The target is a STAS domain-containing protein from a Myxococcales bacterium.

Target sequence: MPRADDDNDTLTVSRRRVERLGEVLAYLSVGEFAEELIAIAPVEDEFGVTEQMFAEFARNYASASRELERTTEERAALIGRLQEAVKAMSTPIIDVADGVLTLPIIGVVDGARAADMTERLLDRVATSGARCVIIDVTGVDEIDDETARHLLRMVQGAELLGSYALLVGISPSVATHLVRSSAFESRGFTTFRSLKDGLRECYRYLEDGRRARDRSRR

Starting minibinder sequence: SAALPLAPFLAILDAAIKELLRKAEGNPERQQKILNLRGPILDYARGWVEKTGSKEAKRIYEDYVRSL

Predicted starting complex, target first:
Amino acid sequence: MPRADDDNDTLTVSRRRVERLGEVLAYLSVGEFAEELIAIAPVEDEFGVTEQMFAEFARNYASASRELERTTEERAALIGRLQEAVKAMSTPIIDVADGVLTLPIIGVVDGARAADMTERLLDRVATSGARCVIIDVTGVDEIDDETARHLLRMVQGAELLGSYALLVGISPSVATHLVRSSAFESRGFTTFRSLKDGLRECYRYLEDGRRARDRSRR
Amino acid sequence: SAALPLAPFLAILDAAIKELLRKAEGNPERQQKILNLRGPILDYARGWVEKTGSKEAKRIYEDYVRSL
Repeated sequence: MPRADDDNDTLTVSRRRVERLGEVLAYLSVGEFAEELIAIAPVEDEFGVTEQMFAEFARNYASASRELERTTEERAALIGRLQEAVKAMSTPIIDVADGVLTLPIIGVVDGARAADMTERLLDRVATSGARCVIIDVTGVDEIDDETARHLLRMVQGAELLGSYALLVGISPSVATHLVRSSAFESRGFTTFRSLKDGLRECYRYLEDGRRARDRSRR
Repeated sequence: SAALPLAPFLAILDAAIKELLRKAEGNPERQQKILNLRGPILDYARGWVEKTGSKEAKRIYEDYVRSL
């Protein structure tokens, strides 16, 4: 005679054991991976295999989540160090000839770096008495409106200090941006394709100035 | 027998996720973090099916996926 009212077809498990599994899942969902919070101690019974599966899942999830977070933090820190290194790079102002300064701009130019370069250039023009200044943007692929304004300030400031200012090495993308800029609507820039061409123009300018002074003295 | 723990594993996790989503009603950011557990759970369950080679476990997994 079968025992039809027997619990043989069902698994009786303490409610607390099932609730613990839900608690662990809740901790995992909010990124709480401390061992005391997510540990499961399986009982050696039929449900214990299910508890073992939860424990394995929880450990694997926690491990993968911590590794992803660590890698993400390492990448963010590296990016931050690279950005600081670029920002800290000094663009040298180079005396290429008697009375001729060059400012080679290389890499990413943001508003703060552009402002710093402007101040350093104008200070150098004032203290050296440079007759010519070449601003070389050959190493610049893209600029924003703020950077374009700083380039204009460099040119205008150098001219106010009595220097002949040139812009060289303009890429197609930079040229497109400068044409759109309100700064270009005024008088534009004296431009050349390369530093070599800019230097040739500086030498012509300096020679013409010498000859004009010589004629007036006679 | 390899299939026996998979059904309660999926049932309990599904019930727990639904309860956590209900408690997080009105908090879309929290709900998304809870839902992000479903992929890893399915991956783990599929790995269990593949490791055991059980046809019954595979059917349980596929029925669960279909119910989502």

All structures and binding effects described here are computed, and only experiments could confirm them.

The first round mutates the binder from L to E at position 4 and L to K at position 37. The predicted affinity falls far below that of the starting design, which remains the running best. In that design, L4 on helix 1 grazes the target's E46, while L37 on helix 2 rests against the target's L25, S29 and Y61. The variant cannot be placed reliably on the target. A charged lysine may suit that largely nonpolar patch poorly, and E4 could repel E46, but the two effects are not separated.

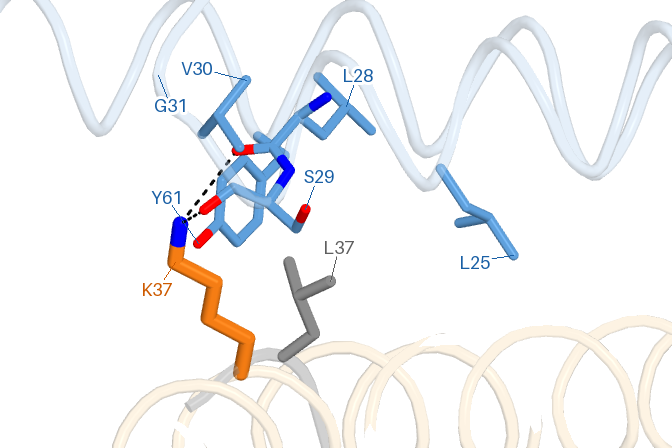
L to K at position 37 is shown with target L25, L28, S29 and Y61, with old side chains gray, new ones orange and target residues blue in all close-ups. The close-ups each come from a single predicted structure, whose polar contacts are dashed; the description keeps to bonds found in a majority of the models.

Round 2 combines L to F at position 20, P to D at position 40 and Y to F at position 44. Together they appear favorable to predicted binding, and all are carried forward. On helix 1, F20 keeps the leucine's contacts with target L25 and A26 and also reaches S29. On helix 2, D40 lies against target F57 and Y61 as the proline did, and F44 still covers M53, E56 and F57 but cannot hydrogen bond to E56. Elsewhere, binder L37 gains target F57, while binder F9 loses it and L13 loses L25 and F54. Broader coverage by F20 or removal of a helix-straining proline could explain the gain, though neither is tested alone.

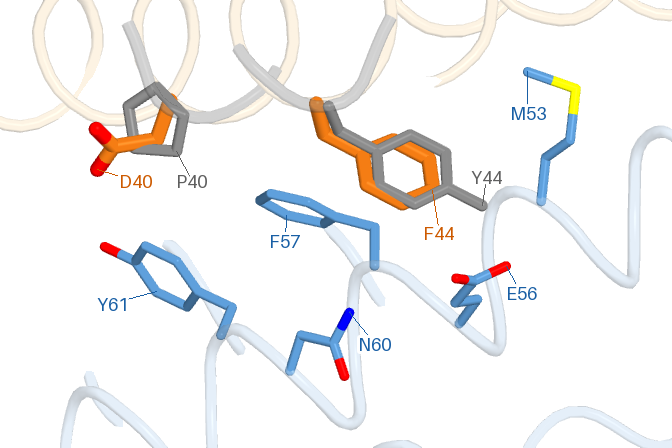
Y to F at position 44 and P to D at position 40 are shown with target M53, E56, F57 and Y61.

Round 3 introduces I to G at position 41 and F to Y at position 44. The prediction makes this pair a winner for binding the target, and it becomes the running best. The restored hydroxyl of Y44 again hydrogen bonds to target E56. G41 only brushes target F57, which the isoleucine contacted directly, but binder L13 and A16 now meet target L25, and L37 reaches L28. Removing bulk at position 41 may let the binder settle more closely, although the restored bond could equally account for the improvement.

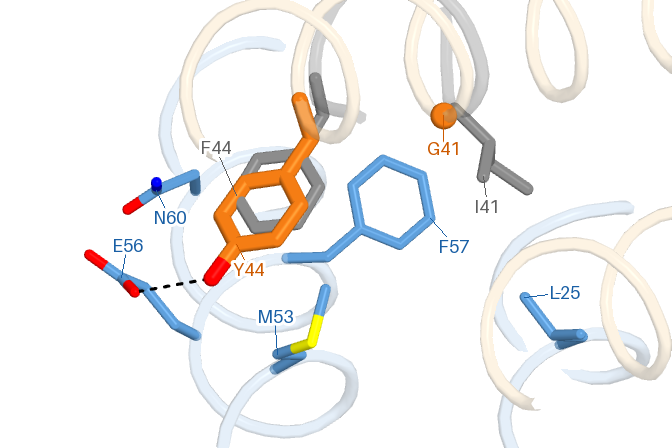
F to Y at position 44 and I to G at position 41 are shown with target L25, M53, E56 and F57.

Round 4 tests L to I at position 6 and L to F at position 37. The computed affinity roughly equals that of the running best, which is retained. Either residue at position 6 only skims target M53. F37 keeps the leucine's contacts with target L28, S29, F57 and Y61 and adds L25. Binder Y44 gains a hydrogen bond to the M53 backbone, while D40 loses F57 and W48 loses V49. The patch around position 37 seems to accept a nonpolar ring without clear benefit.

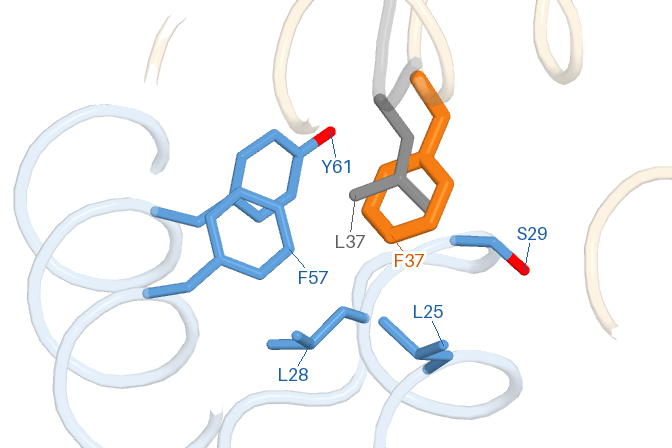
L to F at position 37 is shown with target L25, L28, S29, F57 and Y61.

Round 5 brings L to T at position 6, F to M at position 9 and Y to V at position 44. Placed in the running best, the set appears highly unfavorable to predicted binding. No dependable complex emerges. In the running best, position 6 is peripheral, but F9 sits against target M53, F54 and F57, and Y44 also covers M53 and F57. Removing both rings probably leaves this hydrophobic center poorly filled, and valine cannot bond to E56.

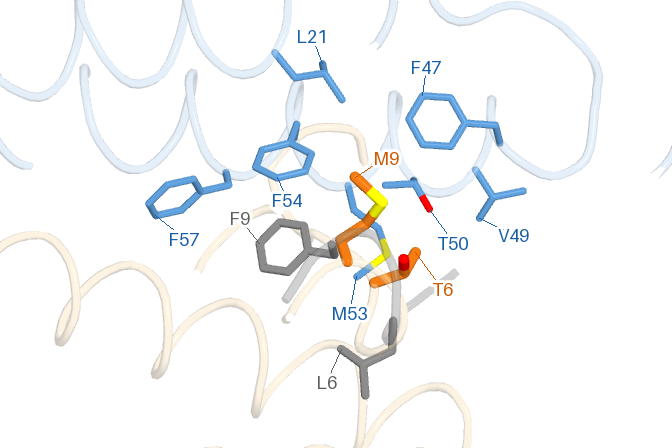
F to M at position 9 and L to T at position 6, overlaid on the earlier pose, are shown with target T50, M53, F54 and F57.

Round 6 pairs I to Y at position 12 with L to F at position 37. The prediction marks the pair as a heavy loser for binding the target. The variant has no well-defined binding mode. Since F37 is tolerated in round 4, Y12 is the likelier cause. I12 occupies a nonpolar pocket formed by target V18, L21, F47 and F54, where tyrosine may be too bulky and its hydroxyl poorly accommodated.

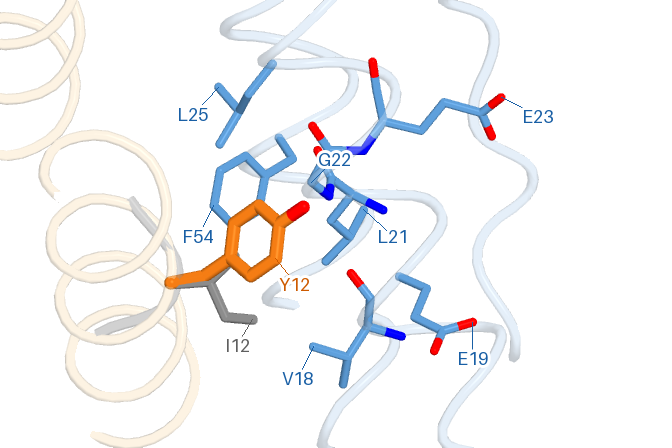
I to Y at position 12, overlaid on the earlier pose, is shown with target V18, L21, G22 and F54.

Round 7 changes Y to N at position 44 and W to F at position 48. The predicted affinity trails that of the running best by a wide margin. N44 keeps contact with target M53 and a hydrogen bond to E56 but no longer covers F57, and F48 retains V49 but loses M53. The binder also repositions: L13 and I17 meet target F57 and F20 meets L28, while P5 leaves M53 and I12 leaves V18 and L21. The bond to E56 appears unable to compensate for the smaller side chains.

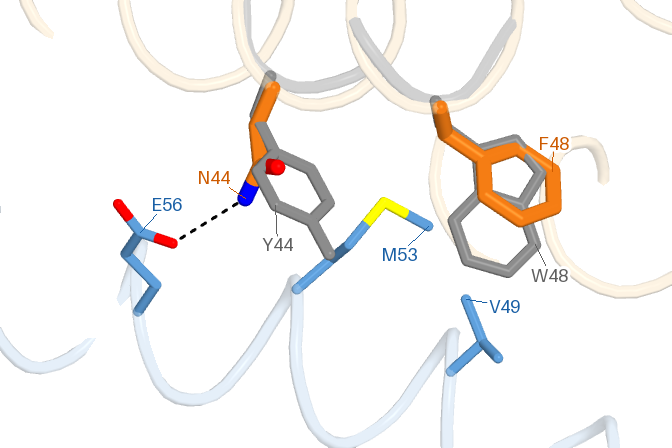
Y to N at position 44 and W to F at position 48 are shown with target V49, M53 and E56, with the old binder overlaid on the new pose.

Round 8 substitutes P to V at position 5 and L to V at position 13. These mutations seem strongly unfavorable to modelled binding. The variant's position on the target is unresolved. P5 normally rests against target V49 and M53, with a backbone hydrogen bond to T50, and L13 touches L25. Losing the proline may alter the start of helix 1, and the shorter V13 may not reach L25.

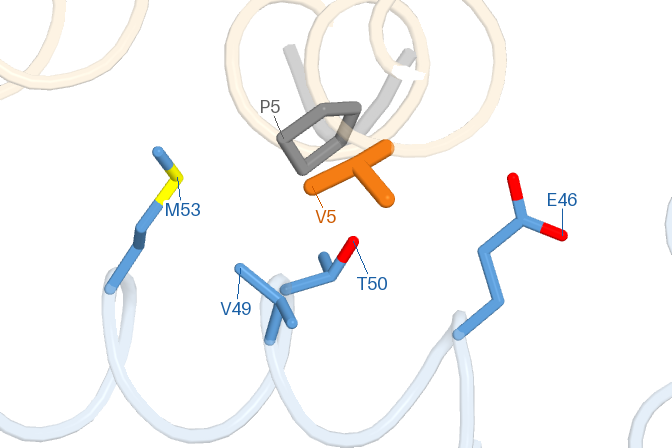
P to V at position 5 is shown with target E46, V49, T50 and M53.

Round 9 makes the mutations F to Y at position 9 and I to M at position 12. By prediction, the combination is a major loser for binding the target. No reliable bound structure is obtained. The original residues fill adjoining nonpolar sites that share target F54. Y9 would bring a hydroxyl among target M53, F54 and F57, and M12 replaces a compact, branched side chain with a longer, flexible one. Either could spoil a close fit.

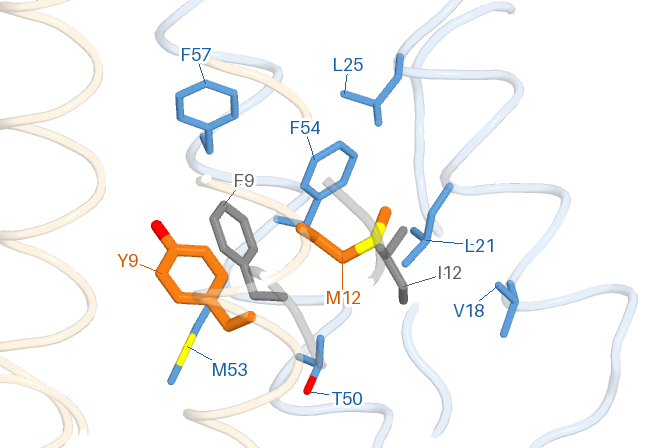
I to M at position 12 and F to Y at position 9 are shown with target V18, L21, M53, F54 and F57.

Round 10 examines R to N at position 30 and Y to W at position 44. The expected affinity trails that of the running best. R30 on helix 2 hydrogen bonds to both the side chain and backbone of target S29, whereas N30 makes no lasting contact. W44 touches target E56, F57 and N60 but gives up M53 and the bond to E56. Binder L37 gains L25 and W48 loses V49. The larger ring may fit less well than tyrosine, though the lost bonds to S29 could also contribute.

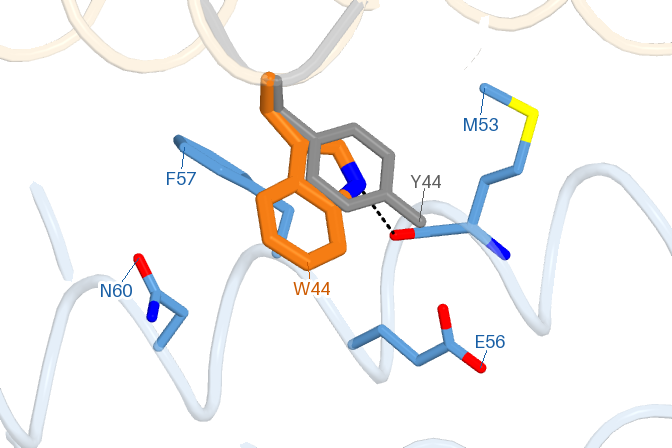
Y to W at position 44 is shown with target M53, E56, F57 and N60.

Round 11 applies L to V at position 6 and W to L at position 48. In the running best, these appear unfavorable to predicted binding. V6 loses the leucine's marginal contact with target M53, and L48 keeps M53 but not V49. Although Y44 gains a bond to the M53 backbone, binder P5 loses its hydrogen bond to target T50, and P8 loses contact with the same residue. The broad tryptophan ring may help seat this end of the interface.

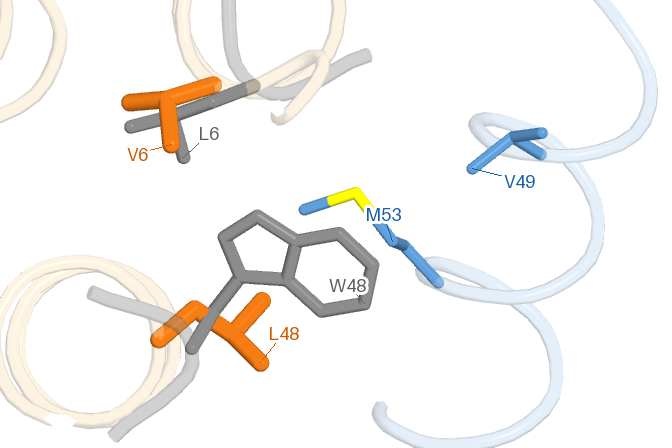
W to L at position 48 and L to V at position 6 are shown with target V49 and M53.

Round 12 combines L to Y at position 37 with Y to G at position 44. The calculation rates this pair a severe loser for binding the target. It yields no trustworthy complex. Glycine removes the entire side chain that covers target M53 and F57 and bonds to E56, which plausibly explains the loss. Y37 also adds a hydroxyl near target L28 and Y61, with an effect that cannot be distinguished here.

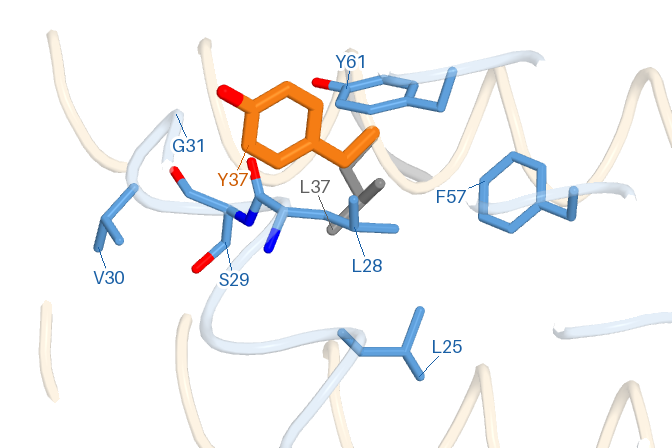
L to Y at position 37, overlaid on the earlier pose, is shown with target L28, S29, F57 and Y61.

Round 13 introduces P to N at position 5, F to L at position 9 and L to M at position 37. The computed affinity lies far below that of the running best. The binding orientation is uncertain. N5 puts a polar group where proline meets target V49 and M53, and L9 offers less surface to M53, F54 and F57. These changes seem more disruptive than the conservative M37, although none is isolated.

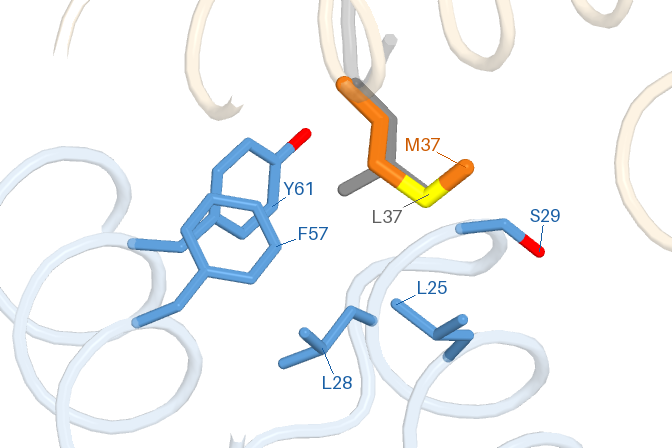
L to M at position 37, overlaid on the earlier pose, is shown with target L28, S29, F57 and Y61.

Round 14 tests L to T at position 4, R to S at position 30 and D to E at position 40. The set seems largely inconsequential for predicted binding and is not carried forward. T4 loses the contact with target E46, S30 loses the hydrogen bonds to S29, and E40 lies against F57 and Y61 as the aspartate does. The lost contacts therefore appear dispensable, which points to W44 as the likelier cause of the decline in round 10.

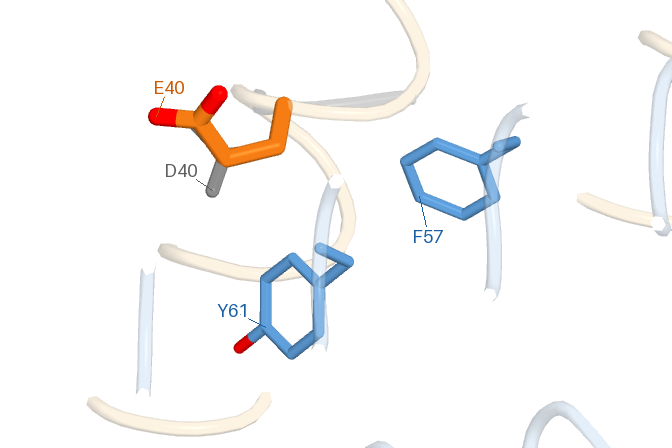
D to E at position 40 is shown with target F57 and Y61.

Round 15 pairs F to N at position 20 with L to P at position 37. The prediction makes these a substantial loser for binding the target. The variant finds no convincing placement. N20 replaces the ring covering target L25, A26 and S29 with a small polar group. P37 shortens the side chain facing target L28, F57 and Y61 and may also distort helix 2.

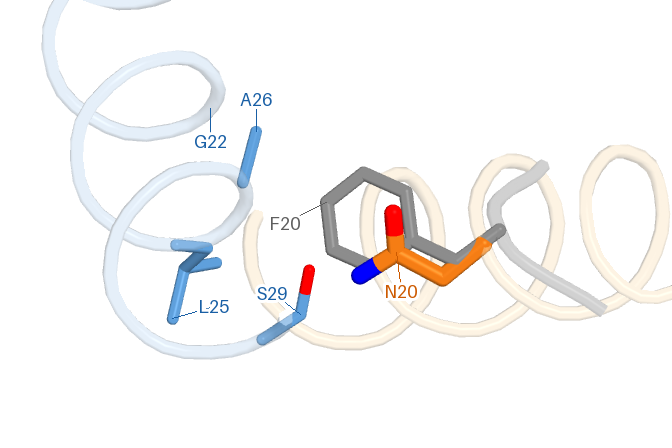
F to N at position 20, overlaid on the earlier pose, is shown with target G22, L25, A26 and S29.

Round 16 changes L to D at position 6, F to H at position 9 and D to N at position 40. The modelled affinity falls well short of that of the running best. No credible bound arrangement results. Histidine keeps a ring at position 9 but is smaller and more polar, a probable mismatch for target M53, F54 and F57. The charge of D6 near M53 may add to the loss, and the effect of N40 is unknown.

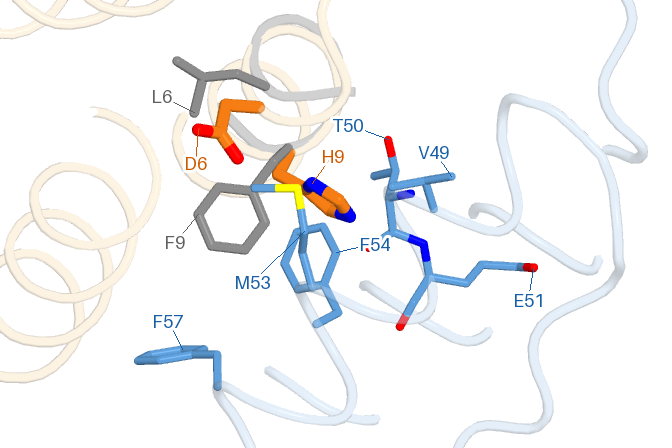
F to H at position 9 and L to D at position 6, overlaid on the earlier pose, are shown with target V49, M53, F54 and F57.

Round 17 substitutes I to F at position 12 and G to L at position 41. The pair appears very unfavorable to predicted binding. The complex cannot be modelled with confidence. F12 may overfill the pocket of target V18, L21, F47 and F54 despite being nonpolar. L41 returns bulk beside target F57, but isoleucine is accommodated there in the earlier designs, so F12 is the stronger suspect.

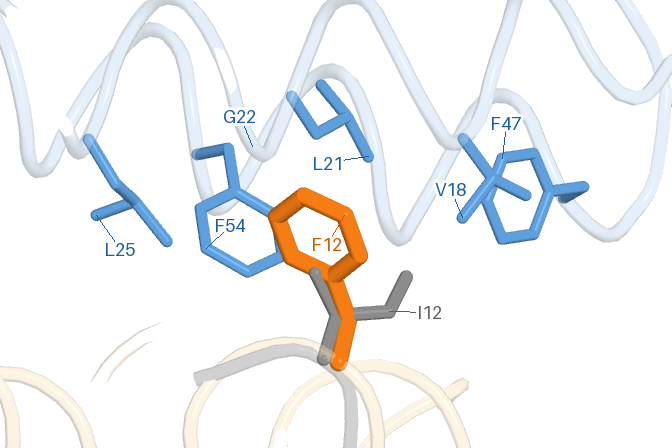
I to F at position 12, overlaid on the earlier pose, is shown with target V18, L21, F47 and F54.

The best design overall comes from round 3, with a confidently modelled interface and predicted binding far better than at the start. Its net mutations are L to F at position 20, P to D at position 40 and I to G at position 41.

Final sequence: SAALPLAPFLAILDAAIKEFLRKAEGNPERQQKILNLRGDGLDYARGWVEKTGSKEAKRIYEDYVRSL

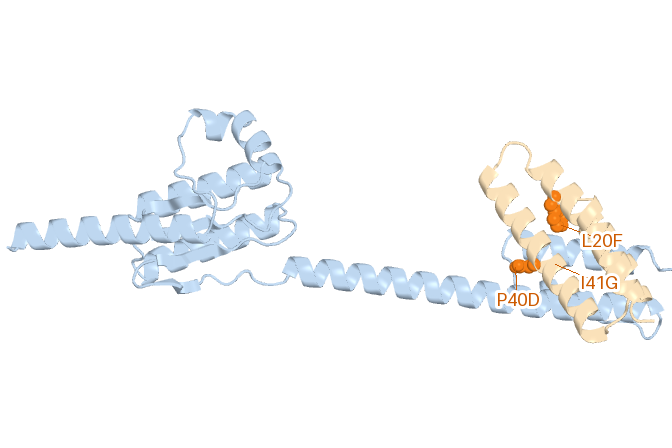
The final complex is shown with the target in pale blue, the binder in pale orange and side chains that differ from the start as orange spheres.

The predictions favor a binder that covers the target's hydrophobic helical face with closely fitting side chains. On helix 1, they favor proline at position 5 by target V49 and T50, phenylalanine at 9 against M53, F54 and F57, and isoleucine at 12 in the pocket of V18, L21, F47 and F54. L13 and F20 cover target L25. On helix 2, they favor leucine or phenylalanine at 37, an acidic residue in place of proline at 40, glycine at 41, tyrosine at 44 to cover M53 and F57 while bonding to E56, and tryptophan at 48 over V49 and M53.

Binder positions 4 and 30 appear to contribute little. The changes to avoid are replacing F9, enlarging I12, shrinking the rings at 44 and 48, and placing polar or charged groups in the nonpolar sites. Because every round changes several residues, these preferences for individual positions remain inferences.